# Mutating a nanobody against Turicimonas flavodoxin

The target is flavodoxin from Turicimonas, possibly a single domain of it: MKVLVAYSSITGNTEKIGKTIAEAIPNSECVKLPTDKKAEDYDLVFCGFWCDKGVPDNNWKQFYESTGTVPVAVFGTLGGDPHNEGGMRFLQKVKNEIHKSSLLDLRLWQGKVDPKIIEIMTRMSGKPMTEERRLRLEEANKHPDSKDLREAAQWAFEIFKSRQA

The starting nanobody, numbered sequentially along its chain: QVQLVESGGGSVQAGGSLRLSCAASGVTSRLTNMGWFRQAPGKQREFVAAILLPLGLTYYADSVKGRFTITRDNAKNTMYLQMDSLKPEDTAVYYCNARSWIAEYNLKSYWGQGTQVTVSS

This is the structural model for those sequences.
Amino acid sequence: MKVLVAYSSITGNTEKIGKTIAEAIPNSECVKLPTDKKAEDYDLVFCGFWCDKGVPDNNWKQFYESTGTVPVAVFGTLGGDPHNEGGMRFLQKVKNEIHKSSLLDLRLWQGKVDPKIIEIMTRMSGKPMTEERRLRLEEANKHPDSKDLREAAQWAFEIFKSRQA
Amino acid sequence: QVQLVESGGGSVQAGGSLRLSCAASGVTSRLTNMGWFRQAPGKQREFVAAILLPLGLTYYADSVKGRFTITRDNAKNTMYLQMDSLKPEDTAVYYCNARSWIAEYNLKSYWGQGTQVTVSS
């Protein structure tokens, strides 16, 4: 079985996840988007996006649209917690927009947020940067962490195994 | 240039055990994973087991899970496959595989020449 892992990344968040997925899949190939590789040459594709202003990035979108009927699993990173209300709403919105019969699954992981963006968000919220808040943001900004990478590896291997049997 | 050398193959009776070794040499970049594939006569090469080195995760084909155990000696760049409760259907040439990032996103595969395992009833 021929597997491609294709990811779009600017700050390295989606790259960490994508490389971990490629390592977890026996005999996979890995590329950064954009690419000359064609999804039709593979039996299974993993493709990953980063969030550009609240939506999946354009490089990923162009590649995803080119996947046709090839079985595809989608992963992505976002700055917020994917399991809170906003993250779950975002996940459902993307699921609805990208749905097709060859889509196997969609998973999201939290990624590191640029300190400049955190500073802007702090000013817009009107809330002071307390030490408690700074420590929470610092902890949250360790993602993708080793637990995230283990989850991504396990998720990807289970999809791969299900396609073999 | 990375080279993989398998050893430990041979003939055993059904229910027996063998331990395969794969030694990696010429490694200039850290290996990301190592694993075993096998090919029986007239069949396609199939995945057997792998270890994902950064995270320590191990993966097994369903046909060998519970009977085979993959381990690694990081200091020696050597991987082992302990094969217990061997069955005639485990008869195959076993190939060692390792992968390494050569560039930012070029994940290169290396293969050994294989070692024969024969399990008789």
């Amino acid at each position: 079985m021929k597997v491609l892992v294709a990811y779009s990344s600017i700050t390295g968040n989606t790259e960490k996840i994508g490389k971990t997925i490629a390592e977890a899949i026996p005999n996979s190939e890995c590329v950064k988007l954009p690419t000359d590789k064609k999804a039709e040459d593979y039996d299974l594709v993993f493709c990953g996006f980063w969030c550009d202003k609240g939506v999946p990035d354009n490089n990923w979108k162009q590649f995803y649209e080119s996947t046709g009927t090839v079985p595809v699993a989608v992963f992505g990173t976002l700055g917020g917690d994917p399991h809170n209300e906003g993250g779950m709403r975002f996940l459902q919105k993307v699921k609805n927009e990208i749905h097709k019969s060859s889509l196997l699954d969609l998973r999201l992981w939290q990624g590191k947020v640029d300190p400049k963006i955190i500073e802007i968000m702090t000013r817009m919220s009107g809330k002071p940067m307390t030490e408690e808040r700074r420590l929470r943001l610092e902890e949250a900004n360790k993602h993708p962490d080793s637990k995230d990478l283990r989850e991504a590896a396990q998720w990807a291997f289970e999809i791969f195994k299900s396609r073999q049997a | 240039q990375v080279q993989l050398v398998e050893s430990g193959g041979g003939s055993v009776q059904a229910g027996g055990s063998l331990r395969l070794s794969c030694a990696a040499s010429g490694v200039t970049s850290r290996l990301t994973n190592m694993g075993w594939f096998r090919q029986a006569p007239g069949k396609q090469r199939e995945f057997v087991a792998a270890i994902l080195l950064p995270l320590g995760l191990t993966y097994y084909a369903d046909s060998v899970k519970g009977r085979f155990t993959i381990t690694r000696d990081n200091a020696k760049n050597t991987m082992y496959l302990q094969m217990d409760s061997l069955k005639p259907e485990d008869t195959a040439v076993y190939y060692c595989n390792a992968r390494s990032w050569i560039a930012e996103y070029n994940l290169k595969s290396y293969w050994g020449q294989g070692t024969q395992v024969t399990v008789s009833s």

Every structure and every verdict on binding here comes from prediction, not measurement.

## The CDR loops and the target's helices

Problem: Binder Thr32, in CDR1, rests against Glu23 on a target helix. What follows from changing threonine 32 to lysine?

Solution: Predicted affinity rises, and this mutant becomes the parent, the design on which further mutations are made. The lysine still leans on target Glu23, while binder Tyr105 gains contact with target Lys19 and binder Leu107 with Glu23. A positive charge may suit this acidic spot, although no salt bridge appears.

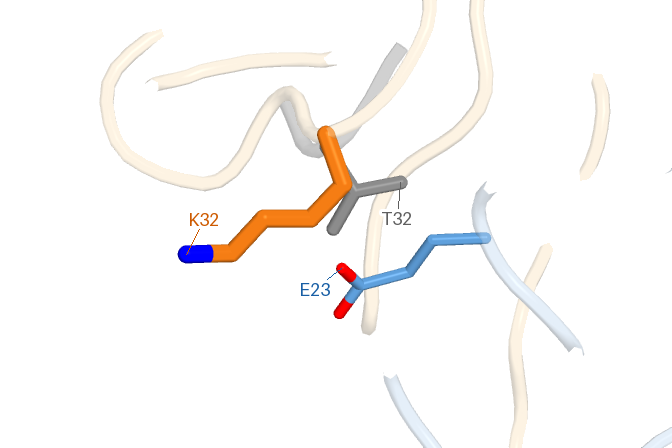
Threonine 32 to lysine beside target Glu23, with the old side chain gray, the new one orange and the target blue. Throughout, dashed lines are the polar contacts of just the one model drawn; the text counts only contacts that most of the models share.

Problem: In CDR3, Tyr105 lies against target Tyr7, Lys19 and Lys32. How does mutating tyrosine 105 to threonine fare?

Solution: Predicted binding is about the same, so the parent stays. Threonine touches only target Val31, which suggests that the aromatic ring is dispensable.

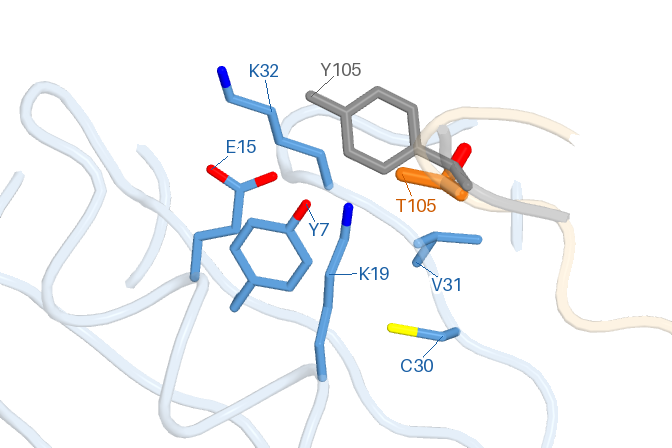
Tyrosine 105 to threonine, near target Tyr7, Lys19, Val31 and Lys32.

Problem: Leu55 of CDR2 meets Leu149 and Arg150 on another target helix. What is the effect of leucine 55 to glutamine?

Solution: The mutation is predicted to weaken binding greatly and is dropped. Glutamine keeps target Arg150 but loses Leu149, and binder Tyr105 parts from target Tyr7. A polar amide is probably a poor partner for the hydrophobic Leu149.

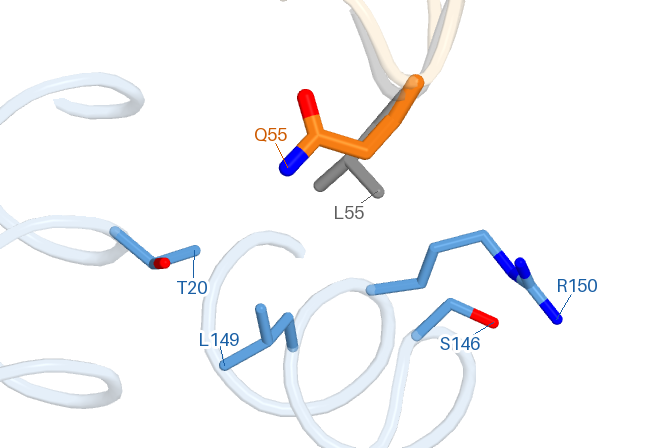
Leucine 55 to glutamine, with target Thr20, Ser146, Leu149 and Arg150.

Problem: A mutant combines asparagine 33 to valine, proline 54 to glutamate and tyrosine 105 to threonine. Asn33 in CDR1 hydrogen-bonds to the backbone of target Glu23, Pro54 in CDR2 has no lasting contact, and Tyr105 touches target Tyr7, Lys19 and Lys32. What happens?

Solution: Predicted binding is stronger, and all three mutations pass into the new parent. Val33 nestles against target Glu23, Glu54 finds no steady partner, and Thr105 meets target Tyr7, Val31 and Lys32. Binder Trp101 also gains target Ala22. Since Thr105 alone changes little, nonpolar packing by valine is a plausible cause, but this mutant does not isolate it.

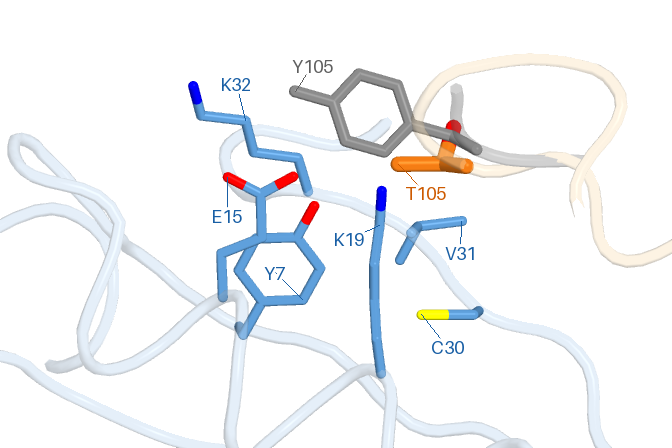
Tyrosine 105 to threonine, among target Tyr7, Lys19, Val31 and Lys32.

## CDR2 and CDR3 side by side

Problem: Binder Leu57 touches target Arg150, and binder Thr105 touches target Tyr7, Val31 and Lys32. Binder Glu104 forms a salt bridge with that lysine and a backbone hydrogen bond with target Lys19, but sits near the target's like-charged Glu15. What comes of leucine 57 to valine, glutamate 104 to tyrosine and threonine 105 to methionine?

Solution: Predicted affinity falls, and the parent is kept. Val57 retains target Arg150, Tyr104 hydrogen-bonds to target Glu15, and Met105 contacts target Tyr7, Cys30 and Val31. Both CDR3 positions let go of target Lys32, which may contribute, though no single mutation can be blamed.

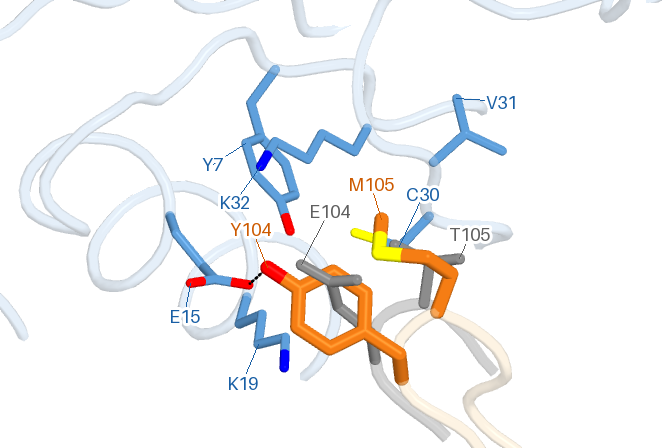
Threonine 105 to methionine and glutamate 104 to tyrosine, with target Tyr7, Glu15, Val31 and Lys32.

Problem: Near Leu57, binder Tyr59 covers target Ala24, Ala153, Gln154 and Phe157. Arg99 of CDR3 hydrogen-bonds to Ile25 and Ser28 in a target loop and rests on its Asn27. How do leucine 57 to tyrosine, tyrosine 59 to proline and arginine 99 to leucine fare together?

Solution: The set is predicted to be tolerated, without gain, and is not kept. Leu99 only grazes target Glu23 and Pro59 retains just target Phe157, but Tyr57 reaches target Ala153, Gln154 and Phe157. The new ring may stand in for the lost one, and the arginine's hydrogen bonds seem unnecessary in this combination.

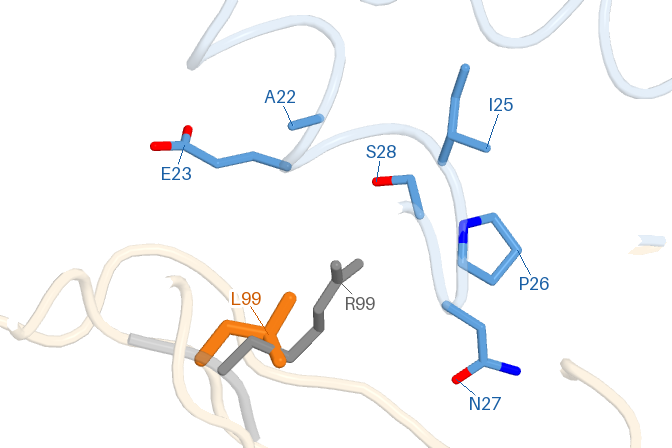
Arginine 99 to leucine, beside target Glu23, Ile25, Asn27 and Ser28.

Problem: Trp101 of CDR3 lies across target Lys19, Ala22, Glu23 and Cys30, hydrogen-bonding to Glu23. Binder Leu55 and Tyr59 line the target helix from Leu149 to Phe157. What results from leucine 55 to tryptophan, tyrosine 59 to methionine and tryptophan 101 to aspartate?

Solution: Predicted binding is far weaker, so the parent stands. Trp55 touches target Thr20 and Leu149, Met59 keeps target Ala24 and Phe157, and Asp101 has no stable contact. Trading a broad ring for a small acid near target Glu23 is probably costly, but the other mutations may share responsibility.

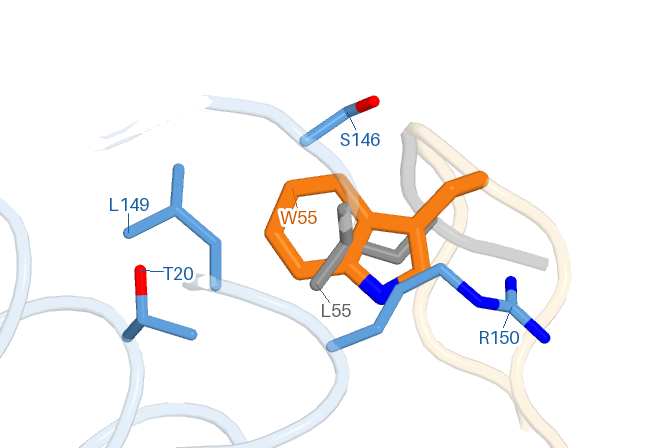
Leucine 55 to tryptophan, with target Thr20, Ser146, Leu149 and Arg150.

## CDR1 and the surroundings of target Glu23

Problem: Arg30 of CDR1 makes no lasting contact with the target. What does arginine 30 to serine do?

Solution: Predicted affinity holds level, and the parent is unchanged. Serine does not engage the target either, so this side chain probably matters little to the interface.

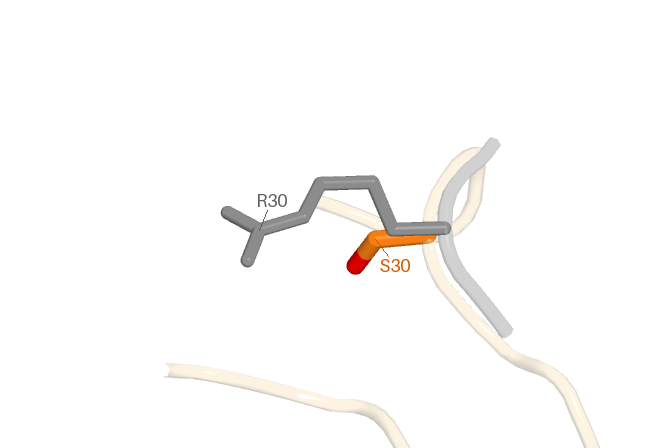
Arginine 30 to serine, with no target residue near enough to draw.

Problem: Binder Val33 sits against target Glu23. How does valine 33 to serine compare?

Solution: This mutation is predicted to be damaging, and valine stays. Serine scarcely reaches target Glu23. A branched, nonpolar side chain probably covers the glutamate's methylene groups better, which supports a role for valine in the earlier gain.

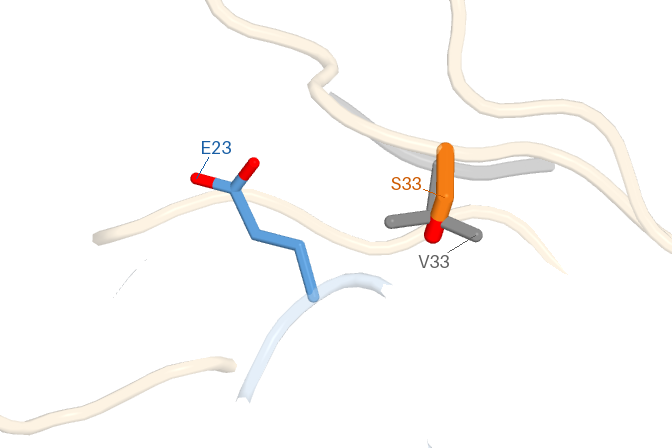
Valine 33 to serine, next to target Glu23.

Problem: Leu107 of CDR3 contacts target Ala22 and Glu23. What follows from leucine 107 to tryptophan?

Solution: There is little change in predicted binding, and leucine is retained. Tryptophan keeps both contacts, adds target Cys30 and hydrogen-bonds to target Ser28. However, binder Arg99 loses its bond to target Ile25, and binder Trp101 stops packing against Glu23, so gains and losses may cancel.

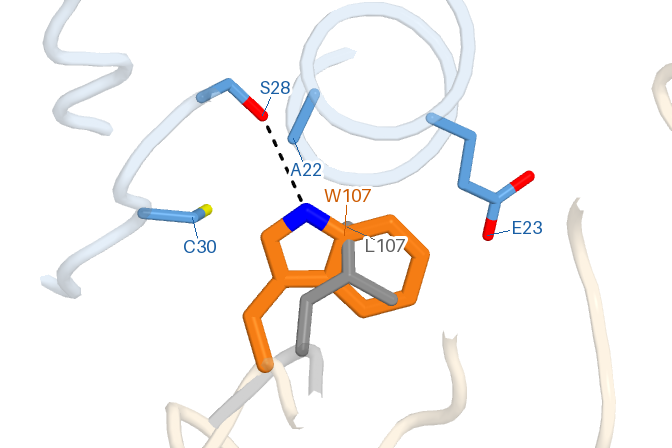
Leucine 107 to tryptophan, among target Ala22, Glu23, Ser28 and Cys30.

## Packing along the target's helices and strands

Problem: Binder Leu57 leans on target Arg150. What is the effect of leucine 57 to phenylalanine?

Solution: Predicted affinity is much the same, leaving the parent in place. The ring contacts target Ala153 and Gln154 instead of Arg150, apparently exchanging one patch of the helix for a comparable one.

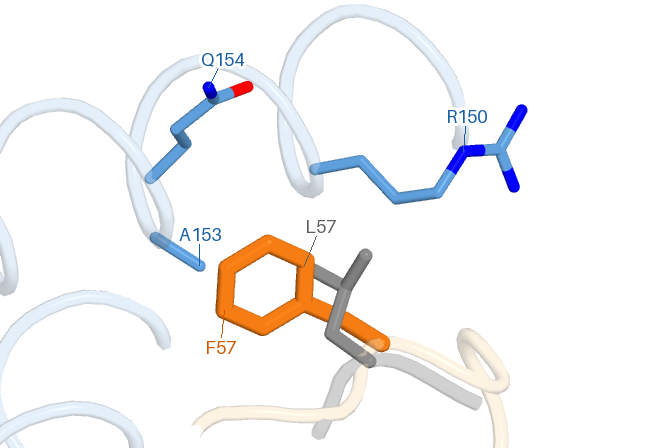
Leucine 57 to phenylalanine, with target Arg150, Ala153 and Gln154.

Problem: Binder Thr105 meets Tyr7, Val31 and Lys32 on the target's strands. How does threonine 105 to asparagine fare?

Solution: It is predicted to be tolerated but is not carried forward. Asparagine keeps target Tyr7 and Val31, adds a hydrogen bond to Tyr7 and loses target Lys32. This position seems to accept quite different side chains.

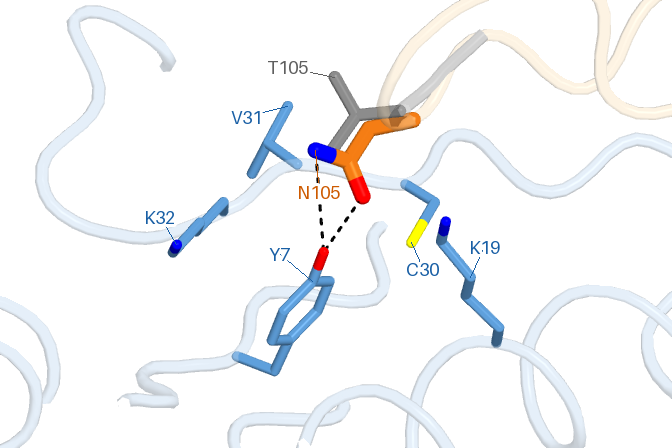
Threonine 105 to asparagine, near target Tyr7, Val31 and Lys32.

Problem: Leu52 of CDR2 covers target Glu23 and Ala24, binder Leu57 touches target Arg150, and binder Leu107 touches target Ala22 and Glu23. What comes of leucine 52 to phenylalanine, leucine 57 to tyrosine and leucine 107 to alanine?

Solution: Predicted affinity falls sharply, and the mutant is discarded. It cannot be placed reliably on the target, so contacts offer no explanation. Because Tyr57 is tolerated in another combination, crowding by Phe52 or lost packing at Ala107 are the likelier guesses.

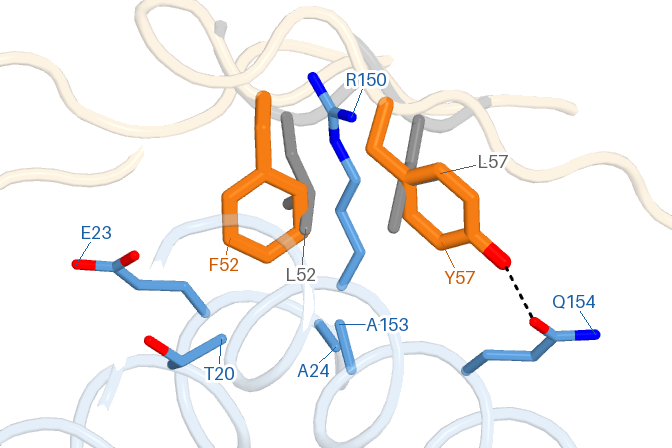
Leucine 52 to phenylalanine and leucine 57 to tyrosine, with target Glu23, Ala24, Arg150 and Gln154.

## Charged positions around the interface

Problem: The binder's Lys32 rests on target Glu23. What does lysine 32 to arginine do?

Solution: Predicted binding hardly moves, so lysine remains. Arginine keeps the contact and adds a salt bridge to target Glu23. The cost of drawing both charges out of water may offset their attraction.

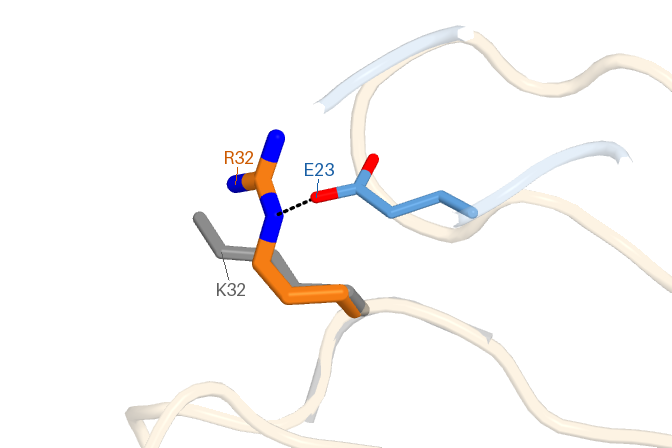
Lysine 32 to arginine, beside target Glu23.

Problem: Met34 in CDR1 and Gly56 in CDR2 have no steady target contacts, while binder Glu104 pairs with target Lys32 close to target Glu15. What results from methionine 34 to glutamate, glycine 56 to glutamate and glutamate 104 to arginine?

Solution: The combination is predicted to be roughly neutral, and the parent stays. Neither new glutamate engages the target. Arg104 forms a salt bridge with target Glu15 but now neighbors target Lys32, so either charge here seems to bring both attraction and repulsion.

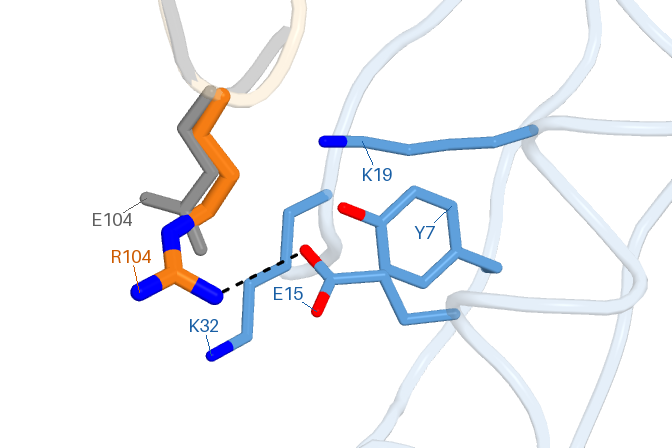
Glutamate 104 to arginine, with target Tyr7, Glu15, Lys19 and Lys32.

Problem: Binder Tyr59 covers target Ala24, Ala153, Gln154 and Phe157, binder Arg99 bonds to target Ile25 and Ser28, and binder Trp101 spans target Lys19, Ala22, Glu23 and Cys30. How do tyrosine 59 to phenylalanine, arginine 99 to tyrosine and tryptophan 101 to isoleucine fare?

Solution: Together they are predicted to weaken binding severely, and none is kept. The modelled complex is too uncertain to read contacts from. Both mutants lacking Trp101 fare very poorly, which points toward that ring without isolating it.

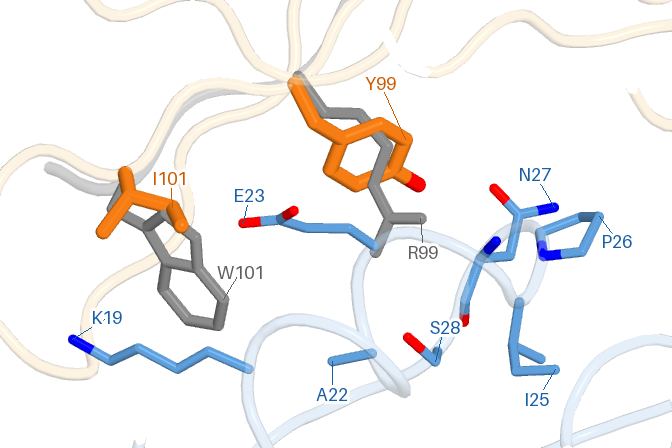
Arginine 99 to tyrosine and tryptophan 101 to isoleucine, overlaid on the parent's pose near target Lys19, Glu23 and Ser28.

## The whole interface

The best design carries threonine 32 to lysine, asparagine 33 to valine, proline 54 to glutamate and tyrosine 105 to threonine. Its interface is confidently modelled, and its predicted binding is far stronger than the starting nanobody's.

Its sequence is: QVQLVESGGGSVQAGGSLRLSCAASGVTSRLKVMGWFRQAPGKQREFVAAILLELGLTYYADSVKGRFTITRDNAKNTMYLQMDSLKPEDTAVYYCNARSWIAETNLKSYWGQGTQVTVSS

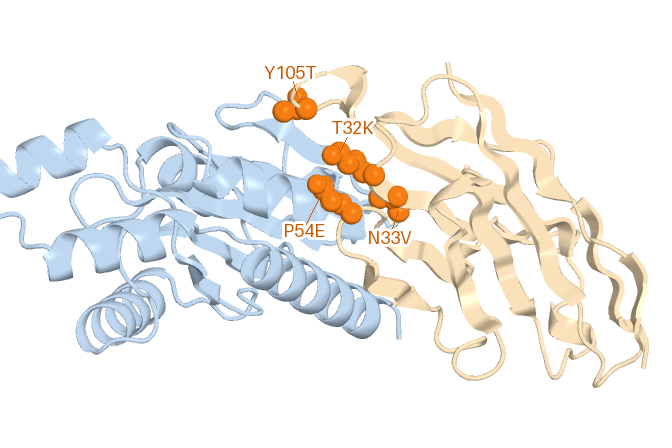
The final complex, with the target pale blue, the binder pale orange and the mutated side chains as orange spheres.

The predictions favor a binder that surrounds target Glu23, with a long, positive side chain at position 32, nonpolar valine at 33 and, on less direct evidence, leucine at 52 and tryptophan at 101. They also favor hydrophobic Leu55 against target Leu149. Binder Tyr59 and framework Phe47 cover target Phe157, while Phe47 and framework Phe37 meet target Pro26, though the framework is untested.

Binder positions 30, 57 and 105 allow some variety, 107 accepts a larger hydrophobic residue, and 104 appears to take either charge. Extra hydrogen bonds or salt bridges do not reliably raise predicted affinity. The predictions disfavor serine at 33, glutamine at 55, and the combinations that remove Trp101 or enlarge Leu52 while shrinking Leu107.